The target is the small subunit of nitrite reductase [NAD(P)H] from Pseudomonadota.

Target sequence: MSTETITWAPVCALEDIPHLGSRVVRSDTGDIAIFRNDEQVFAVHDKCPHKGGPLSQGIVHGNTVTCPLHSWKIQLDSGDAIAPDVGCTRSFEVKVENGQVLLKA

Starting binder sequence: GPSLRTVILKKEGFKMEIIYDEEDNTPLYAELVINSNLSKEEIVEALAAQFSPEYSESIKARFSNRLKKEDGALKQRGAMGMVVDDLKKFFQ

All structures and binding effects described here come from computation, and none has been measured in an experiment.

How is binding affected by changing the binder's Thr26 to Ile, Leu28 to Ala and Ile59 to Phe?

Prediction: Negatively, by a large margin against the reference (the best design so far, here the starting one). In the reference, strand residues Thr26 and Leu28 rest on target His70 and graze target Leu69, respectively, while the binder's helical Ile59 meets the target's own Ile59. The variant has no reliable placement on the target, and the substitutions cannot be judged separately.

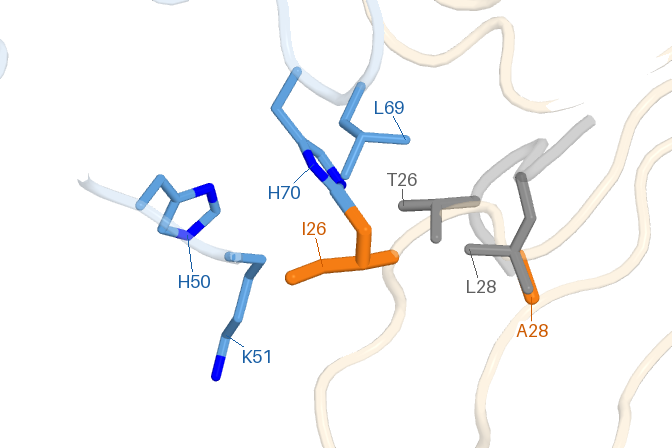
Thr26 to Ile and Leu28 to Ala near target His50, Lys51, Leu69 and His70, with old side chains gray, new ones orange and target residues blue. In every panel, a dashed line is a polar contact in that particular model; some don't hold up in repeat predictions, and the text doesn't count them.

Is there any binding benefit from Gly1 to Gln?

Prediction: No benefit, no harm. Neither residue makes lasting contact with the target from this position at the start of the binder chain. The reference stays.

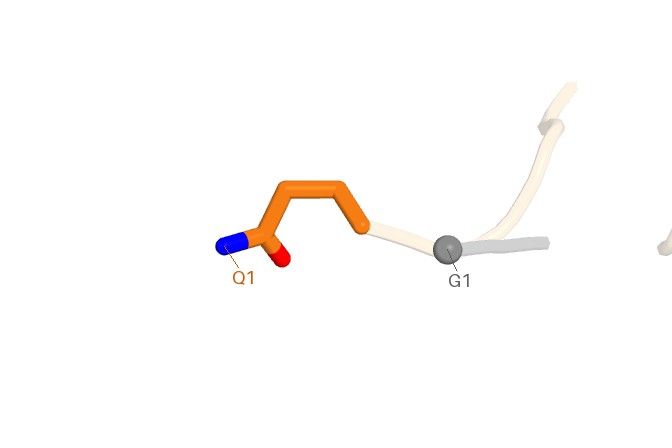
Gly1 to Gln, with no target residue close enough to draw.

Does Ile59 to Phe alone improve complementarity at the interface?

Prediction: No, binding worsens sharply. The reference pairs this isoleucine with target Ile59, a nonpolar contact, whereas the variant cannot be docked with confidence. Phenylalanine is also hydrophobic, so its larger, rigid ring is the likely problem. This substitution could by itself account for the first variant's result.

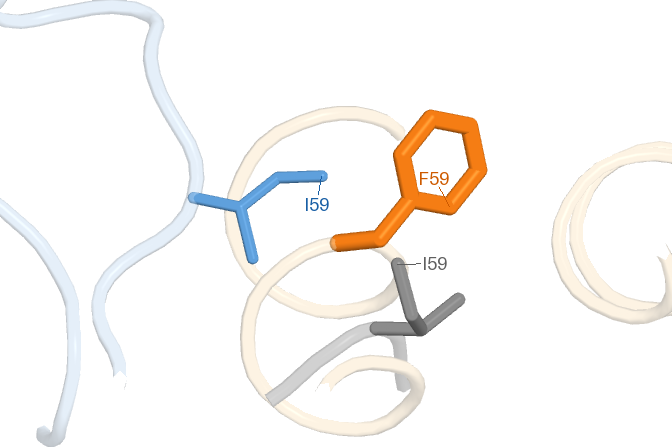
Ile59 to Phe beside target Ile59.

How is binding affected by Arg66 to His?

Prediction: Positively. Both side chains lie against target Gln57 from the binder's interface helix. Elsewhere, binder Tyr29 gains contact with target Leu69 and binder Arg62 settles against Gln57, while Thr26 leaves target His70. The compact, mostly neutral histidine may give Arg62 more room and less charge repulsion. This variant becomes the reference.

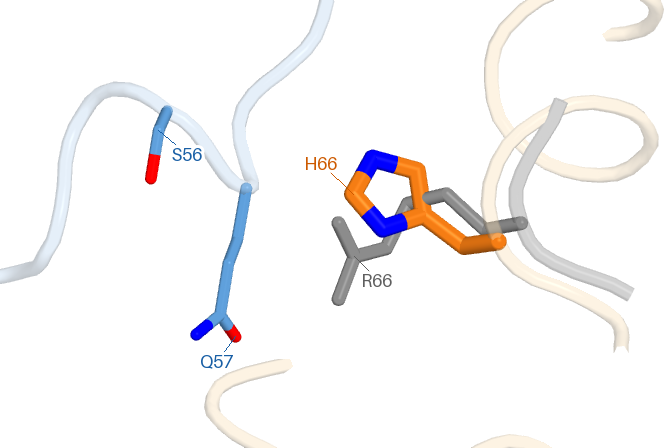
Arg66 to His near target Ser56 and Gln57.

Is there any binding benefit from Ser58 to Asp, Ala61 to Arg and Met80 to Val?

Prediction: None. Together they are a major liability. In the reference helix, Ser58 hydrogen-bonds to target His61 and the backbone of target Val60, and Ala61 sits against target Leu20. Loop residue Met80 only brushes target Pro68. The variant finds no dependable binding position. Aspartate cannot donate a hydrogen bond as serine does, and arginine may crowd Leu20, but neither effect is isolated.

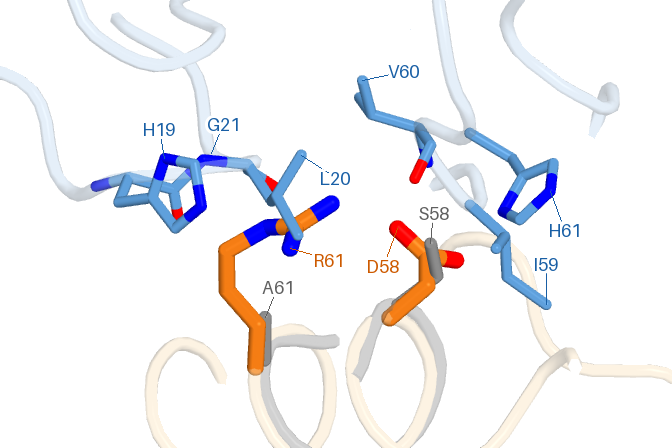
Ser58 to Asp and Ala61 to Arg, laid onto the earlier design's pose, near target His19, Leu20, Val60 and His61.

Do Leu28 to Met, Arg62 to Glu and Ala79 to Tyr improve the fit to the target?

Prediction: No, binding becomes much weaker. Position 28 trades its contact with target His70 for a slight touch on Leu69. Glu62 still reaches target Ile59 but loses arginine's packing and hydrogen bond with Gln57. In the binder loop, Tyr79 keeps alanine's contacts with target Pro54, Pro68 and Leu69, but its backbone no longer bonds to Gln57. Weaker anchoring at Gln57 may contribute, though blame cannot be apportioned.

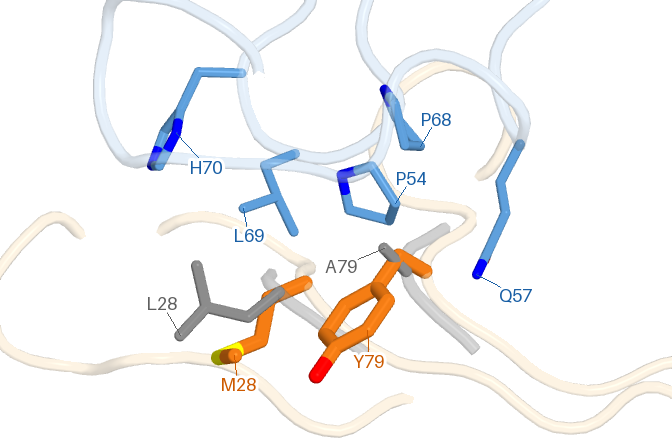
Ala79 to Tyr and Leu28 to Met near target Pro54, Gln57, Pro68, Leu69 and His70.

How is binding affected by Met82 to Asn?

Prediction: Very negatively. From its loop, Met82 lies across target Gly58, Ile59, Thr66 and Pro68 and makes a backbone-to-backbone hydrogen bond with Pro68. Asparagine keeps that bond and the Ile59 and Pro68 contacts, loses Gly58, and hydrogen-bonds to the Thr66 backbone instead of packing there. Binder Tyr29 and Ala79 both come away from target Leu69. The polar amide may sit poorly on this largely nonpolar patch and shift its neighbours.

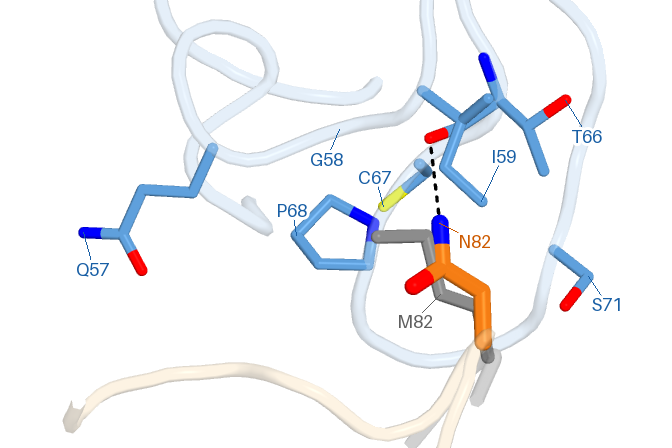
Met82 to Asn near target Gly58, Ile59, Thr66 and Pro68.

Is there any binding benefit from Glu54 to Arg, Glu57 to Ala and Met80 to Ile?

Prediction: None. The combination is a serious liability. In the reference, helical Glu57 hydrogen-bonds to target His19 and leans on Leu20, while loop residues Glu54 and Met80 only skim target His61 and Pro68, respectively. The variant's placement is uncertain. Alanine cannot supply glutamate's hydrogen bond, a plausible cause that is not tested separately.

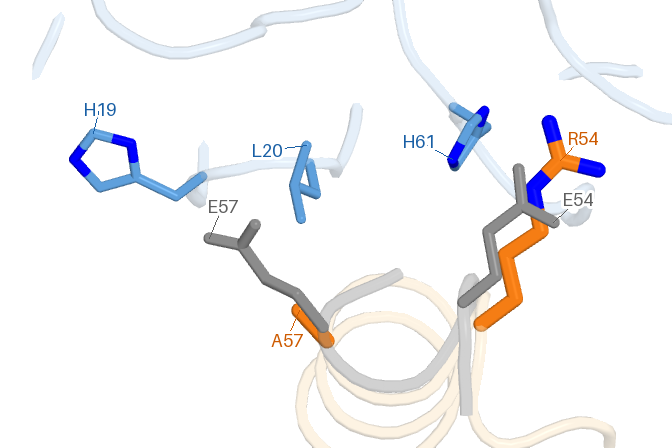
Glu57 to Ala and Glu54 to Arg near target His19, Leu20 and His61.

Do Ala61 to Ile, Arg62 to Gly and Gly81 to Arg improve complementarity?

Prediction: No, binding worsens greatly, and no trustworthy complex emerges. Each substitution could do harm. Isoleucine adds bulk against target Leu20. Glycine removes the side chain that reaches target Gln57 and Ile59, and it tends to destabilize helices. Arginine puts a long side chain where Gly81 comes close enough to bond backbone-to-backbone with target Pro68.

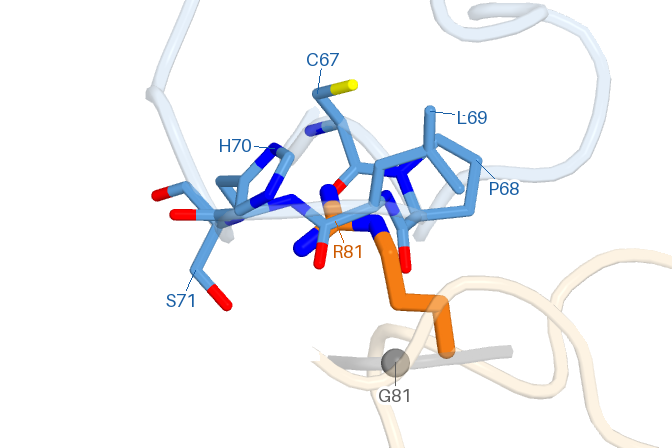
Gly81 to Arg, laid onto the earlier design's pose, near target Cys67, Pro68, Leu69, His70 and Ser71.

How is binding affected by Leu28 to Pro, Arg62 to Lys and Ala79 to Val?

Prediction: Negatively, and heavily so. The reference has Leu28 on target His70, Arg62 on Gln57 and Ile59, and Ala79 among Pro54, Pro68 and Leu69. The variant cannot be positioned reliably. Proline may disrupt the binder's strand and valine may crowd the target's loops, but the individual effects are unresolved.

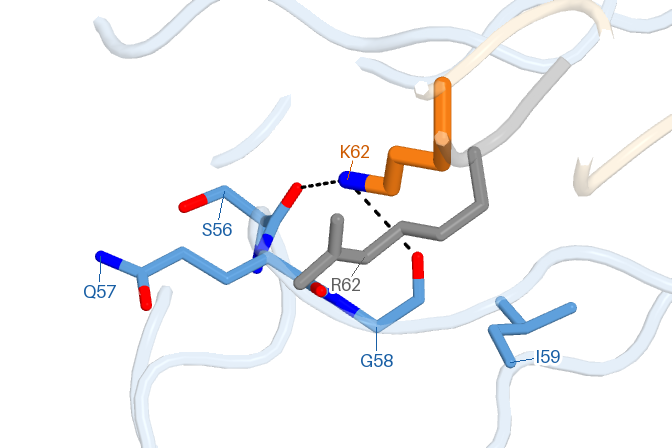
Arg62 to Lys near target Ser56, Gln57, Gly58 and Ile59.

Is there any binding benefit from Arg62 to Lys on its own?

Prediction: None. It is a large liability. Lysine keeps the positive charge, the hydrogen bond to the target Gln57 backbone and the contact with target Ile59. It stops packing against Gln57, and binder Tyr29 loses target Leu69. These modest changes do not fully explain the drop, but they suggest that arginine's broad, flat end offers something a slender lysine lacks.

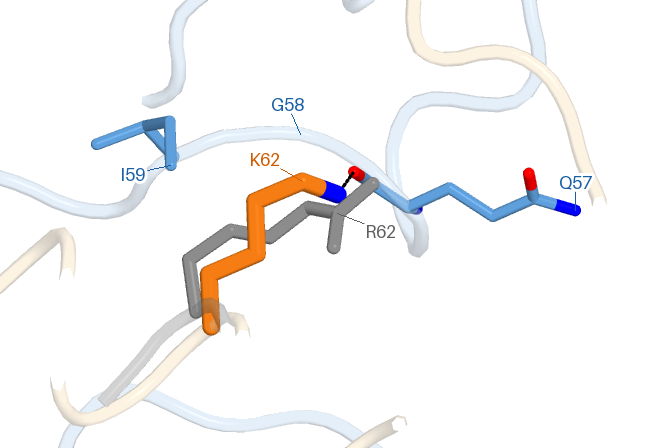
Arg62 to Lys beside target Gln57, Gly58 and Ile59.

Does Ala61 to Ile alone improve the fit at the interface?

Prediction: No, binding is far weaker. Alanine's methyl group rests against target Leu20, and with isoleucine there the binder has no convincing docked position. The gap probably admits only a small side chain, which also fits the earlier variant carrying arginine here.

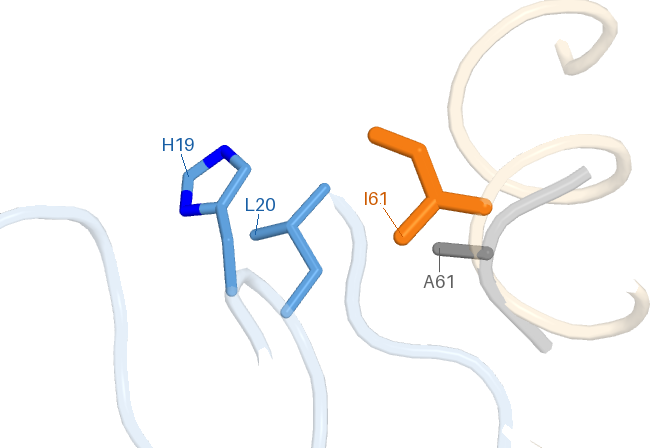
Ala61 to Ile beside target His19 and Leu20.

How is binding affected by Glu12 to Lys, Arg62 to Tyr and Val83 to Ile?

Prediction: Positively. Tyr62 gives up arginine's contacts with target Gln57, including the hydrogen bond, and lies against Gly58 and Ile59. Binder Ser58 also gains packing with target His61. Position 12 stays off the interface, and position 83 only grazes target Ile59 before and after. A flat ring over the exposed backbone of a glycine is an appealing explanation, although tyrosine is not tested alone. This variant becomes the reference, with all three substitutions joining His66.

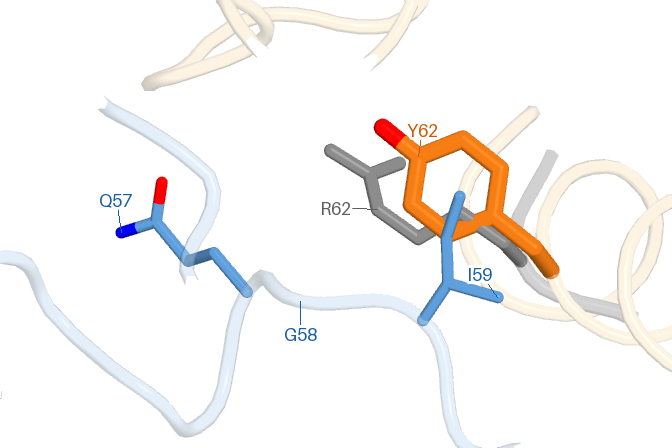
Arg62 to Tyr beside target Gln57, Gly58 and Ile59.

Is there any binding benefit from Asn65 to Gly?

Prediction: Neither benefit nor harm. Helical Asn65 touches target Pro18 and hydrogen-bonds to the His19 backbone. Glycine does neither, and the bond from binder Ala79 to target Gln57 also disappears. These interactions seem to contribute little, perhaps because water can satisfy the same polar groups. The reference keeps Asn65.

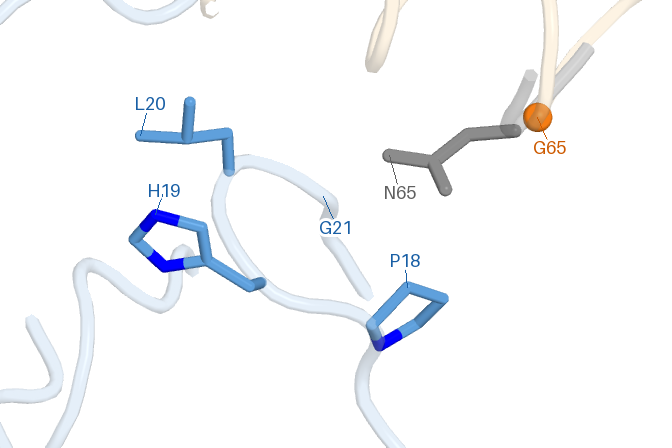
Asn65 to Gly near target Pro18, His19, Leu20 and Gly21.

Does Gly78 to Pro improve complementarity with the target?

Prediction: No, binding falls steeply. Gly78, in a binder strand, has only a glancing contact with target Gln57, and proline has no steady contact. Neighbouring Ala79 loses both its packing on target Pro54 and its bond to Gln57. Since the previous variant loses that bond harmlessly, the likelier cause is that proline's constrained backbone displaces the following loop.

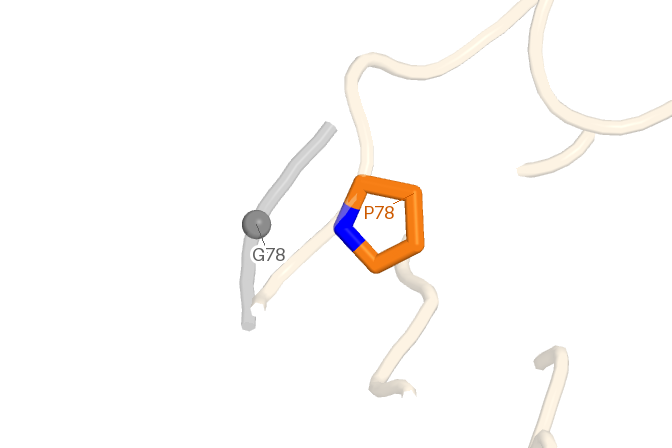
Gly78 to Pro, with the old binder laid onto the new pose and no target residue close enough to draw.

How is binding affected by Gly1 to Gln, Leu74 to Trp and Met82 to Ser?

Prediction: It isn't, really. Positions 1 and 74 have no lasting target contact before or after. Ser82 keeps the backbone bond and packing with target Pro68, and exchanges Gly58, Ile59 and Thr66 for Ser71. Methionine is therefore replaceable in this setting, and lost nonpolar contact alone may not explain the asparagine result. Serine may be small enough to fit without disturbing its neighbours. The reference stays.

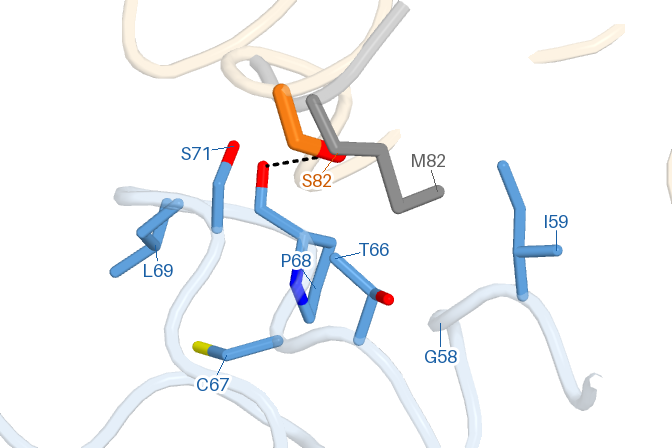
Met82 to Ser near target Gly58, Ile59, Thr66, Pro68 and Ser71.

The best design overall carries Glu12 to Lys, Arg62 to Tyr, Arg66 to His and Val83 to Ile. It is predicted to bind far better than the starting design, with a confidently modelled interface.

Final binder sequence: GPSLRTVILKKKGFKMEIIYDEEDNTPLYAELVINSNLSKEEIVEALAAQFSPEYSESIKAYFSNHLKKEDGALKQRGAMGMIVDDLKKFFQ

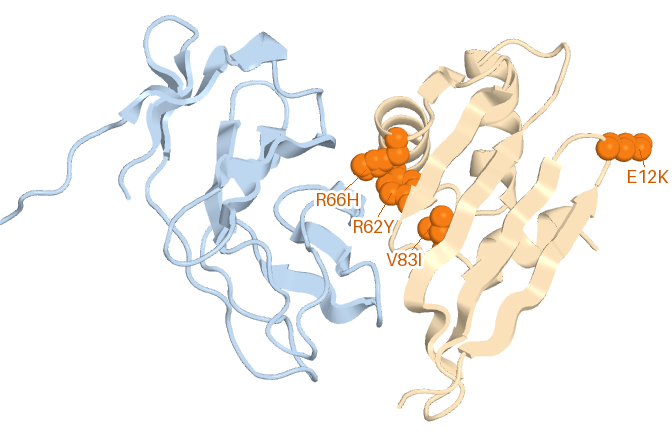
The final complex, with the target pale blue, the binder pale orange and side chains that differ from the start shown as orange spheres.

What does this target want from a binder?

The predictions favor a closely fitted helix and loop. On the binder's helix, they favor Ile59 against target Ile59, a small Ala61 against Leu20, and histidine over arginine at position 66. Position 62 seems to suit a broad, flat side chain, with tyrosine over target Gly58 and Ile59 in the best design. Glu57 and Ser58 supply hydrogen bonds to target His19, Val60 and His61 and are changed only in combinations that score poorly, whereas Asn65 appears dispensable.

In the binder's loop, the predictions favor keeping Gly78, Ala79 and Gly81, with the backbones of positions 81 and 82 bonded to target Pro68. Methionine suits position 82, and serine is tolerated in the one combination tried.

The clearest things to avoid, each predicted to be very costly alone, are Phe59, Ile61, Lys62, Pro78 and Asn82. Keeping a residue's charge or hydrophobicity is not enough here, since shape appears to matter as much.